# Shaping a helical minibinder against a TPR protein

The target is a TPR repeat-containing protein from Pseudomonadota: MNDRNGMRIASAKALVIQAMTRPGVYDESLREARALLEAALADDPRDVAILTCLGAVLCDLHLRADARACLTRAIELGSTDRNTFFNLFVAMLDHSTMEEARAVLARGTALDADPATWEAYFDPHAM

The starting design is a 64-residue minibinder: MSKKEKIEEQLEKEWKKVLKKLKEYREAVKRFKENPNDRELLEEAKKKYRELIEAAVDWLKVDQ

Predicted starting complex, target first:
């Protein structure tokens, strides 16, 4: 991970934490985090960590189709990050077969989480 | 009923619980977004997310 993208991921994470901890700034903070991660992705379109984090922010914004596309792309690019799979699992539950969702969850439970990324959906580990 | 059919029936039963927990989680998030200064609603949404993940893990274990 290059230093510029790592800094943008860390800044987006701080905005996600702000969204979960400060009243009244939820949507604003997540939209700003999305903008940072989209800029990072434009500079490095194959970066799995950026895709995982962007997918998490999109999940929290309830843009589930965009989140699924983003997280599926991260998996296609070879993600070994549990957070990629857990974020996709929740985003896909009502848009997949049972078998598809089960396969994604099972892969995720076999992996470790990348400390630079986080789980969507008010996950305590992101805070 | 065969062992395979019992497992498949249990898988479907646990899957329905996961979908129910998803609905509950999404409702909790909606309440929080309608009242974003209410910390109890945020904590309820976090609790519902945890319950969803627990149900998903239980479902995954059915044929383990």
């Amino acid at each position: 991970m290059n230093d510029r993208n790592g800094m943008r991921i860390a800044s987006a994470k701080a905005l996600v934490i702000q969204a979960m901890t400060r009243p009244g700034v939820y949507d604003e903070s997540l939209r700003e985090a999305r903008a940072l991660l989209e800029a990072a992705l434009a500079d490095d379109p194959r970066d799995v960590a950026i895709l995982t984090c962007l997918g998490a922010v999109l999940c929290d914004l309830h843009l589930r189709a965009d989140a699924r596309a983003c997280l599926t792309r991260a998996i296609e690019l070879g993600s070994t990050d549990r957070n990629t799979f857990f974020n996709l699992f929740v985003a896909m539950l009502d848009h997949s077969t049972m078998e598809e969702a089960r396969a994604v969850l099972a892969r995720g439970t076999a992996l470790d989480a990348d400390p630079a990324t986080w789980e969507a959906y008010f996950d305590p580990h992101a805070m | 009923m065969s062992k395979k059919e019992k497992i498949e029936e249990q898988l479907e039963k646990e899957w329905k619980k996961v979908l129910k927990k998803l609905k509950e989680y999404r409702e909790a998030v909606k309440r929080f977004k309608e009242n974003p200064n209410d910390r109890e609603l945020l904590e309820e949404a976090k609790k519902k997310y945890r319950e969803l993940i627990e149900a998903a893990v239980d479902w995954l274990k059915v044929d383990q």

The binder lays two helices along an extended site. At one end is a largely hydrophobic target patch around F89, L93, M98 and L105. The middle includes the target's charged R64, D94 and E119 and aromatic Y121 and F122, and the other end holds its Y26, D27 and H62.

All structures and binding effects here are computed, with none measured. Each variant is built on the best design so far, the working design, and compared with it.

## The hydrophobic patch and the charged contacts

L60->G, near the end of binder helix 2, is strongly disfavored by the calculation. The leucine rests against target R102, L105, A106 and T109, with a backbone hydrogen bond to R102. With glycine, the binder cannot be placed reliably. Losing the side chain probably costs both packing and helix stability, so leucine stays.

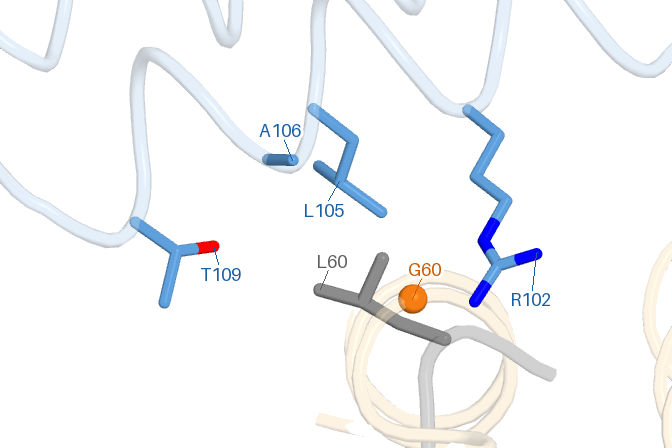
L60->G beside target R102, L105, A106 and T109, with the old side chain gray, the new residue orange and the target's residues blue. Throughout, dashed lines are the polar contacts of just the one model drawn; the text goes by what most predictions agree on, which may be fewer bonds.

The calculation also disfavors R26->V, in helix 1. The arginine forms a salt bridge with target D94, despite lying near the like charge of target R64. Valine only grazes target H62 and R64, and binder Y25, V29 and L42 lose contact with target F122. Relieving the repulsion apparently does not repay these losses.

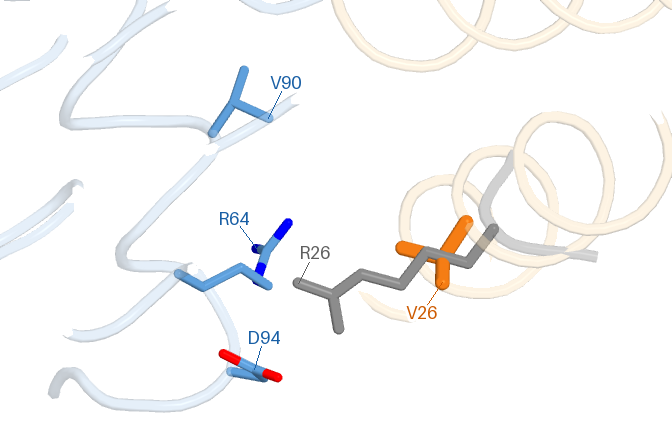
R26->V with target R64, V90 and D94.

L11->W, earlier in helix 1, is heavily disfavored. Leucine sits against target M98, whereas the tryptophan variant has no dependable predicted pose. The large ring may not fit the space available, and the working design keeps leucine.

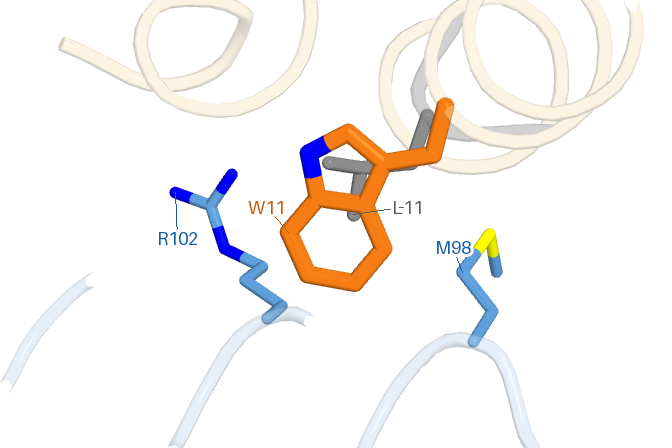
L11->W near target M98 and R102.

At the other end of helix 1, K33->M is disfavored. Lysine lies along target Y26 and H62 and pairs its charge with target D27. Methionine offers a similarly long chain without the charge, and the binder's placement becomes uncertain. The salt bridge may help locate this end of the helix.

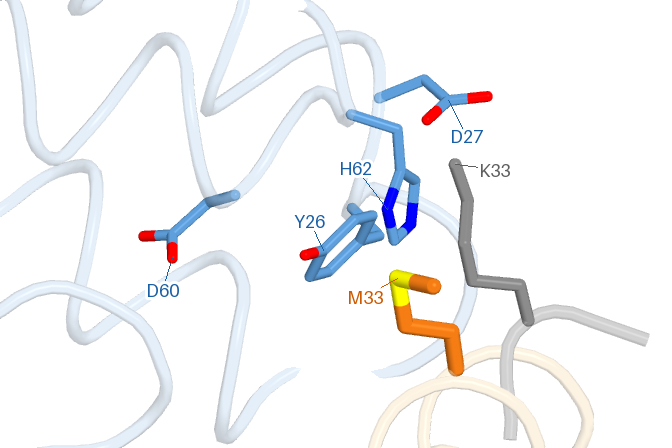
K33->M among target Y26, D27, D60 and H62.

## Around the target's aromatic loop

The calculation disfavors the helix 2 pair L42->F and K46->Q. Both original residues touch target F122, and the leucine also reaches target M20. Phenylalanine retains only M20, while glutamine finds no lasting partner. The binder shifts, and helix 1 loses some packing against target L93 and F122. Neither mutation can be blamed alone, and both are dropped.

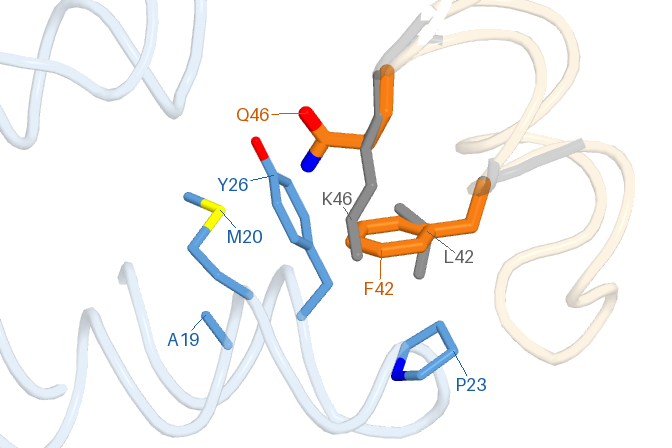
L42->F and K46->Q near target A19, M20, P23 and Y26, with the old binder laid onto the new pose.

V29->H, in helix 1, is favored and enters the working design. Valine provides nonpolar contact with target H62 and F122. Histidine still leans on H62 but adds hydrogen bonds to it and to target Y26, while binder Y49 gains packing against target E119. A polar ring likely suits this spot because it can engage groups that valine can only cover.

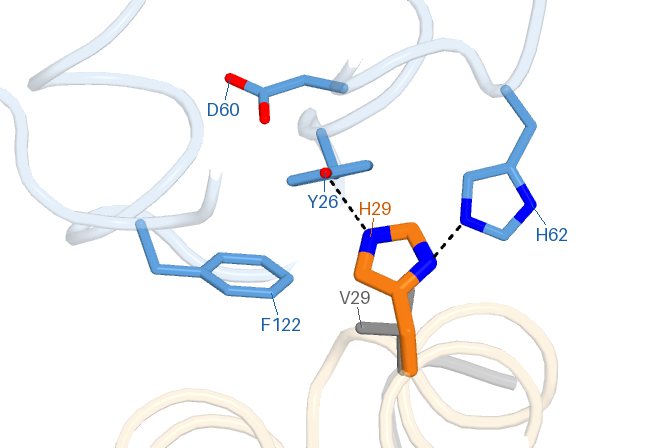
V29->H with target Y26, D60, H62 and F122.

One helical turn away, Y25->M is favored too, and is carried forward. Both side chains contact target Y121. Elsewhere, binder L22 gains contact with target D94, and binder L52 loses target V90. Flexible methionine may settle against the ring more easily, though the contacts give no clear explanation.

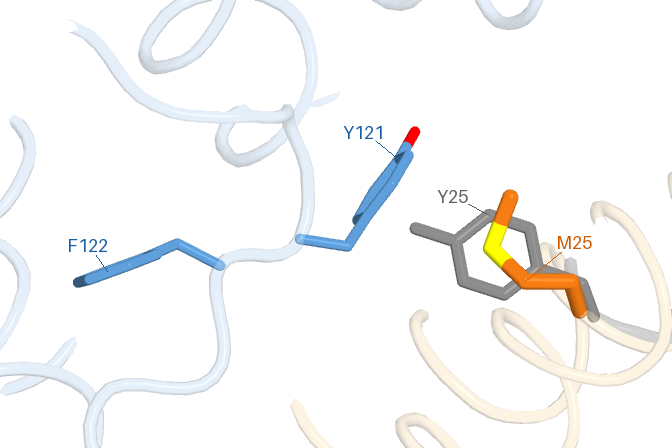
Y25->M beside target Y121 and F122.

The calculation strongly disfavors Y49->V, in helix 2. Tyrosine both lies against target Y121 and hydrogen-bonds to target E119. Valine preserves the Y121 contact but has neither the reach nor the hydroxyl for the bond. Hydrophobic contact alone appears insufficient here, and tyrosine stays.

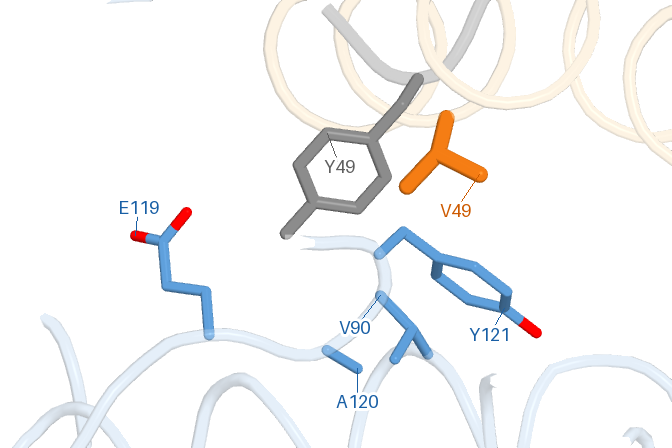
Y49->V with target V90, E119, A120 and Y121.

## The charged residues and their neighbors

Together, K33->R in helix 1 and I53->K in helix 2 are favored, and both are kept. Arginine preserves lysine's contact with target Y26 and salt bridge to D27, while trading target H62 for packing and a backbone hydrogen bond at target L61. At binder position 53, isoleucine only brushes target V90, but lysine lies against target F86 and forms a salt bridge with E119.

Binder H29 also gains packing on target Y26, and binder P36 meets target G24 with a hydrogen bond between backbones. Both new side chains put a positive charge by an acidic residue, so either or both could account for the gain.

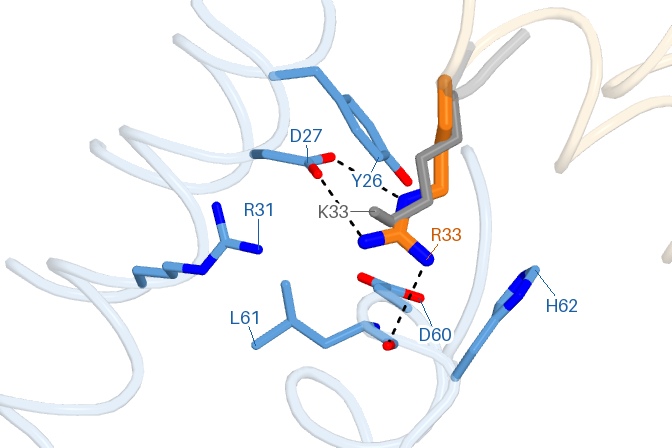
K33->R among target Y26, D27, R31, L61 and H62.

M25->Y, which restores the starting residue in helix 1, is disfavored. Contact with target Y121 persists, but binder L19 loses target D94 and binder L42 loses target M20. Methionine stays, now preferred in two sequence backgrounds, perhaps because a rigid ring subtly alters how the helices sit.

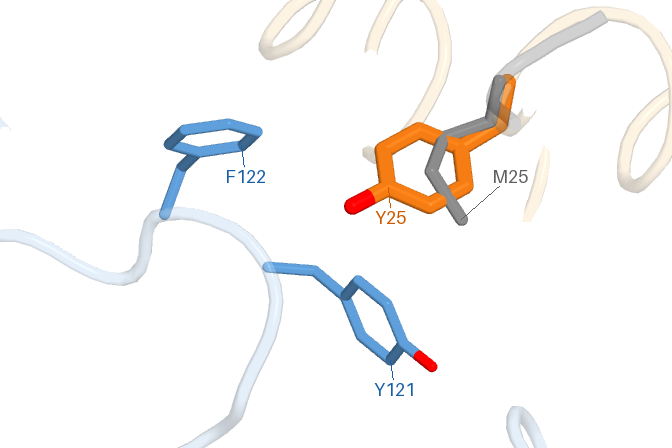
M25->Y beside target Y121 and F122.

The calculation favors L22->D, in the middle of helix 1, and it joins the working design. Leucine touches target L93 and D94. Aspartate keeps L93 and forms a salt bridge with target R64. Binder L52 also gains target L93, although binder L19 loses target D94, and binder R26 gives up its D94 salt bridge and its hydrogen bond to the backbone of target V90. Giving R64 an opposite charge plausibly outweighs those losses.

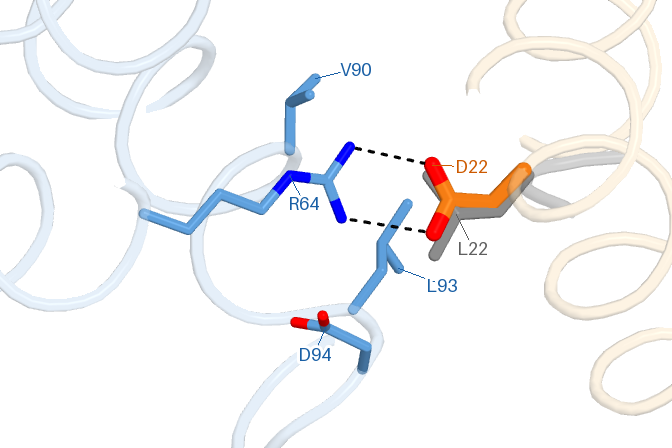
L22->D with target R64, V90, L93 and D94.

## Along the rim of the site

L42->K, early in helix 2, makes no appreciable difference and is not kept. Leucine's contact with target F122 gives way to a hydrogen bond from lysine to the backbone of target M20. Binder L60 gains target T109, while binder Y49 loses target F122. The exchanges seem to balance.

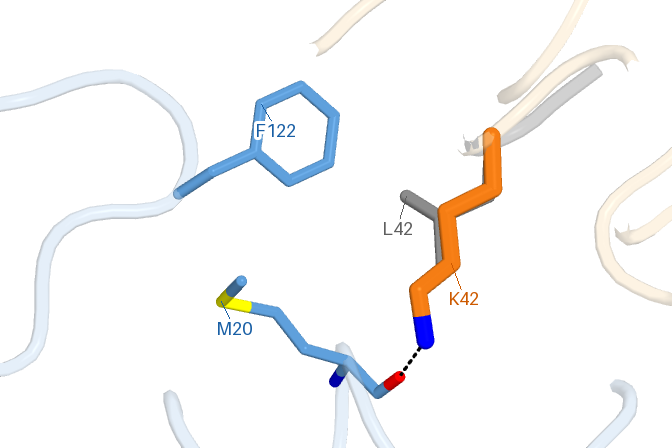
L42->K near target M20 and F122.

The calculation is indifferent to E8->W combined with R26->M, both in helix 1, so neither is adopted. Tryptophan replaces a negative charge near target E99 and touches target M98. Methionine removes a positive charge near target R64 and rests on R64 and H62. Some packing is gained elsewhere, but binder H29 and L42 lose target F122, and binder N37 loses its hydrogen bond to target G24.

Binder R26 may be easier to replace now that its salt bridge is already gone, though the accompanying tryptophan could be masking a cost.

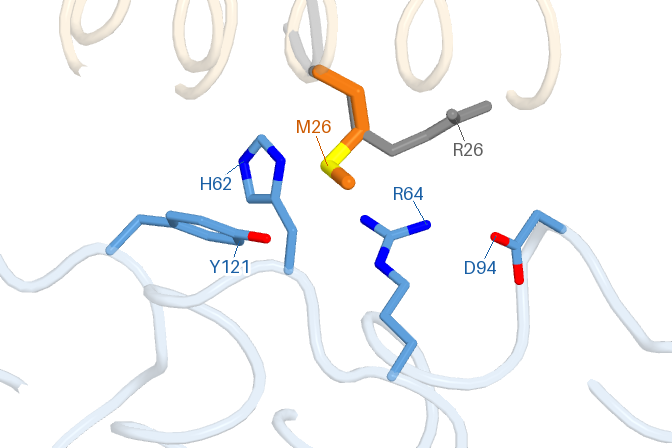
R26->M with target H62, R64, D94 and Y121.

K46->M, in helix 2, comes out about level with the working design. Lysine touches target F122, whereas methionine reaches target M20, Y121 and D123. Binder L60 gains target T109, but binder H29, L42 and A45 all lose F122. The packing seems to move without improving, and lysine stays.

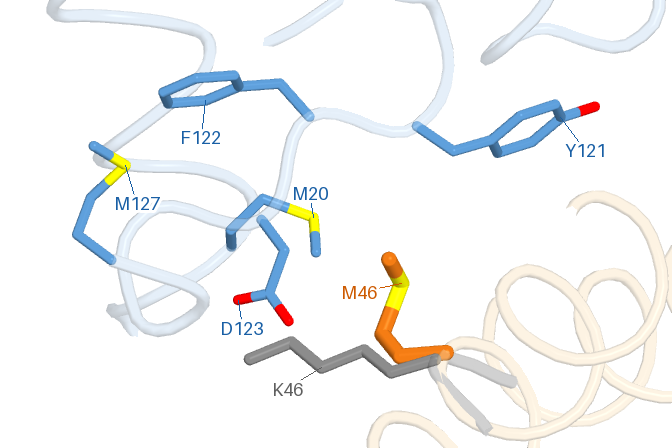
K46->M among target M20, Y121, F122 and D123.

Pairing E12->Y in helix 1 with K46->A in helix 2 is neutral, leaving the working design unchanged. Glutamate lies against target M98, which the larger tyrosine only skims. Alanine maintains lysine's contact with target F122, and binder L11 gains target R102. Unless opposing effects cancel, neither original charge appears essential.

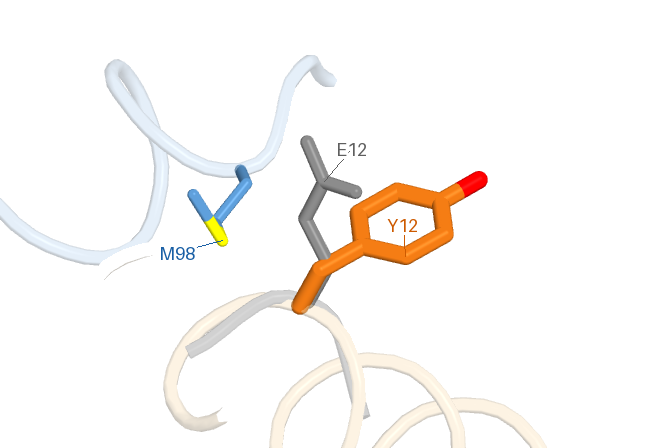
E12->Y beside target M98.

## The target-facing side of helix 2

K53->H together with A56->L is disfavored by the calculation. Histidine makes no persistent target contact, giving up lysine's packing on target F86 and salt bridge with E119. Leucine touches target F89, as alanine does. Binder W15 gains target F89 and binder D63 pairs with target R102, but some packing on target L93 and F122 is lost. The missing E119 bridge is a plausible cause, although extra bulk at position 56 may contribute. Neither mutation is kept.

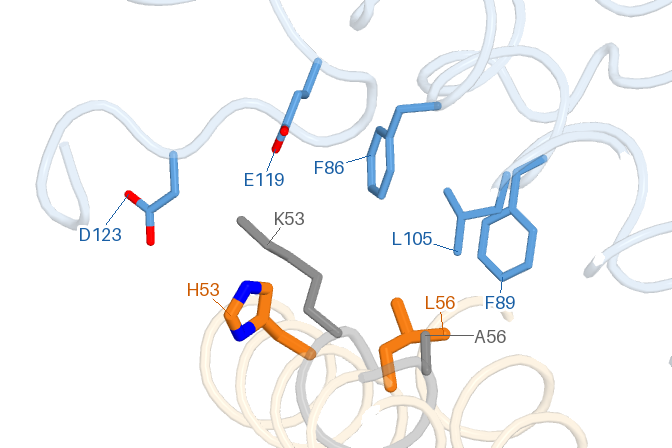
K53->H and A56->L with target F86, F89, L105 and E119.

K46->I is neither favored nor disfavored, and is not adopted. Isoleucine exchanges lysine's contact with target F122 for target M20, P124 and H125. Binder E43 gains a hydrogen bond to target H125, and binder R50 a salt bridge with target D123. As with methionine at this position, binder H29, L42 and A45 lose F122, which may offset the new interactions.

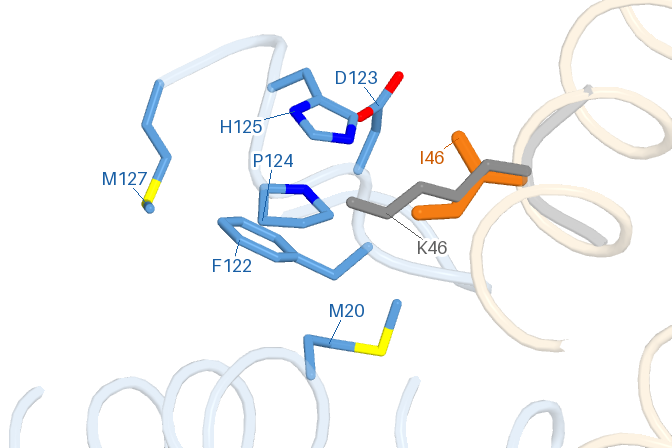
K46->I near target M20, F122, D123, P124 and H125.

## The interface as a whole

The best design carries L22->D, Y25->M, V29->H, K33->R and I53->K. The calculation strongly favors it over the start and predicts its interface with confidence.

Its sequence is: MSKKEKIEEQLEKEWKKVLKKDKEMREAHKRFRENPNDRELLEEAKKKYRELKEAAVDWLKVDQ

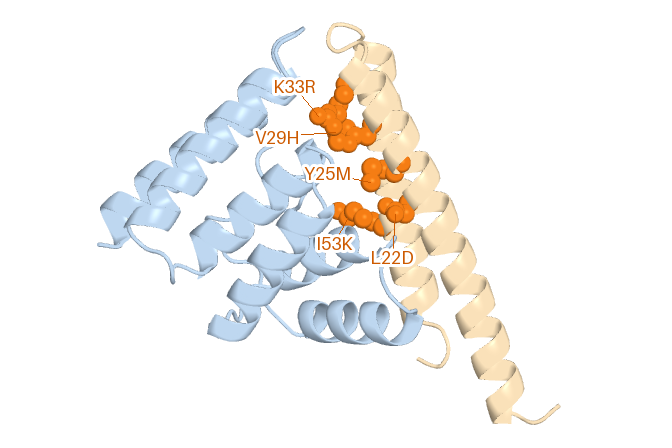
The whole final complex, with the target pale blue, the binder pale orange and the side chains that differ from the start as orange spheres.

The predictions favor a binder that covers the hydrophobic patch and meets the rest of the site with well-placed polar groups. On the patch, binder L11, W15, W59 and L60 supply much of the packing, although the tryptophans' importance is inferred from contacts alone. Tryptophan at binder position 11 and glycine at 60 are best avoided.

In the middle, the preferred binder has methionine over tyrosine at 25, a hydrogen-bonding histidine at 29, and a tyrosine at 49 that reaches target E119. Valine is the poorer choice at both 29 and 49. The favored designs also match charges: aspartate at 22 faces target R64, and long positive side chains at 33 and 53 face target D27 and E119, with the evidence for 53 coming only from paired mutations.

Binder positions 42 and 46 accept some substitutions without predicted gain, but phenylalanine and glutamine there together are disfavored. Overall, the predictions favor adding hydrogen bonds and salt bridges while preserving the hydrophobic anchor, and give little reward for new rim contacts that displace packing on target F122.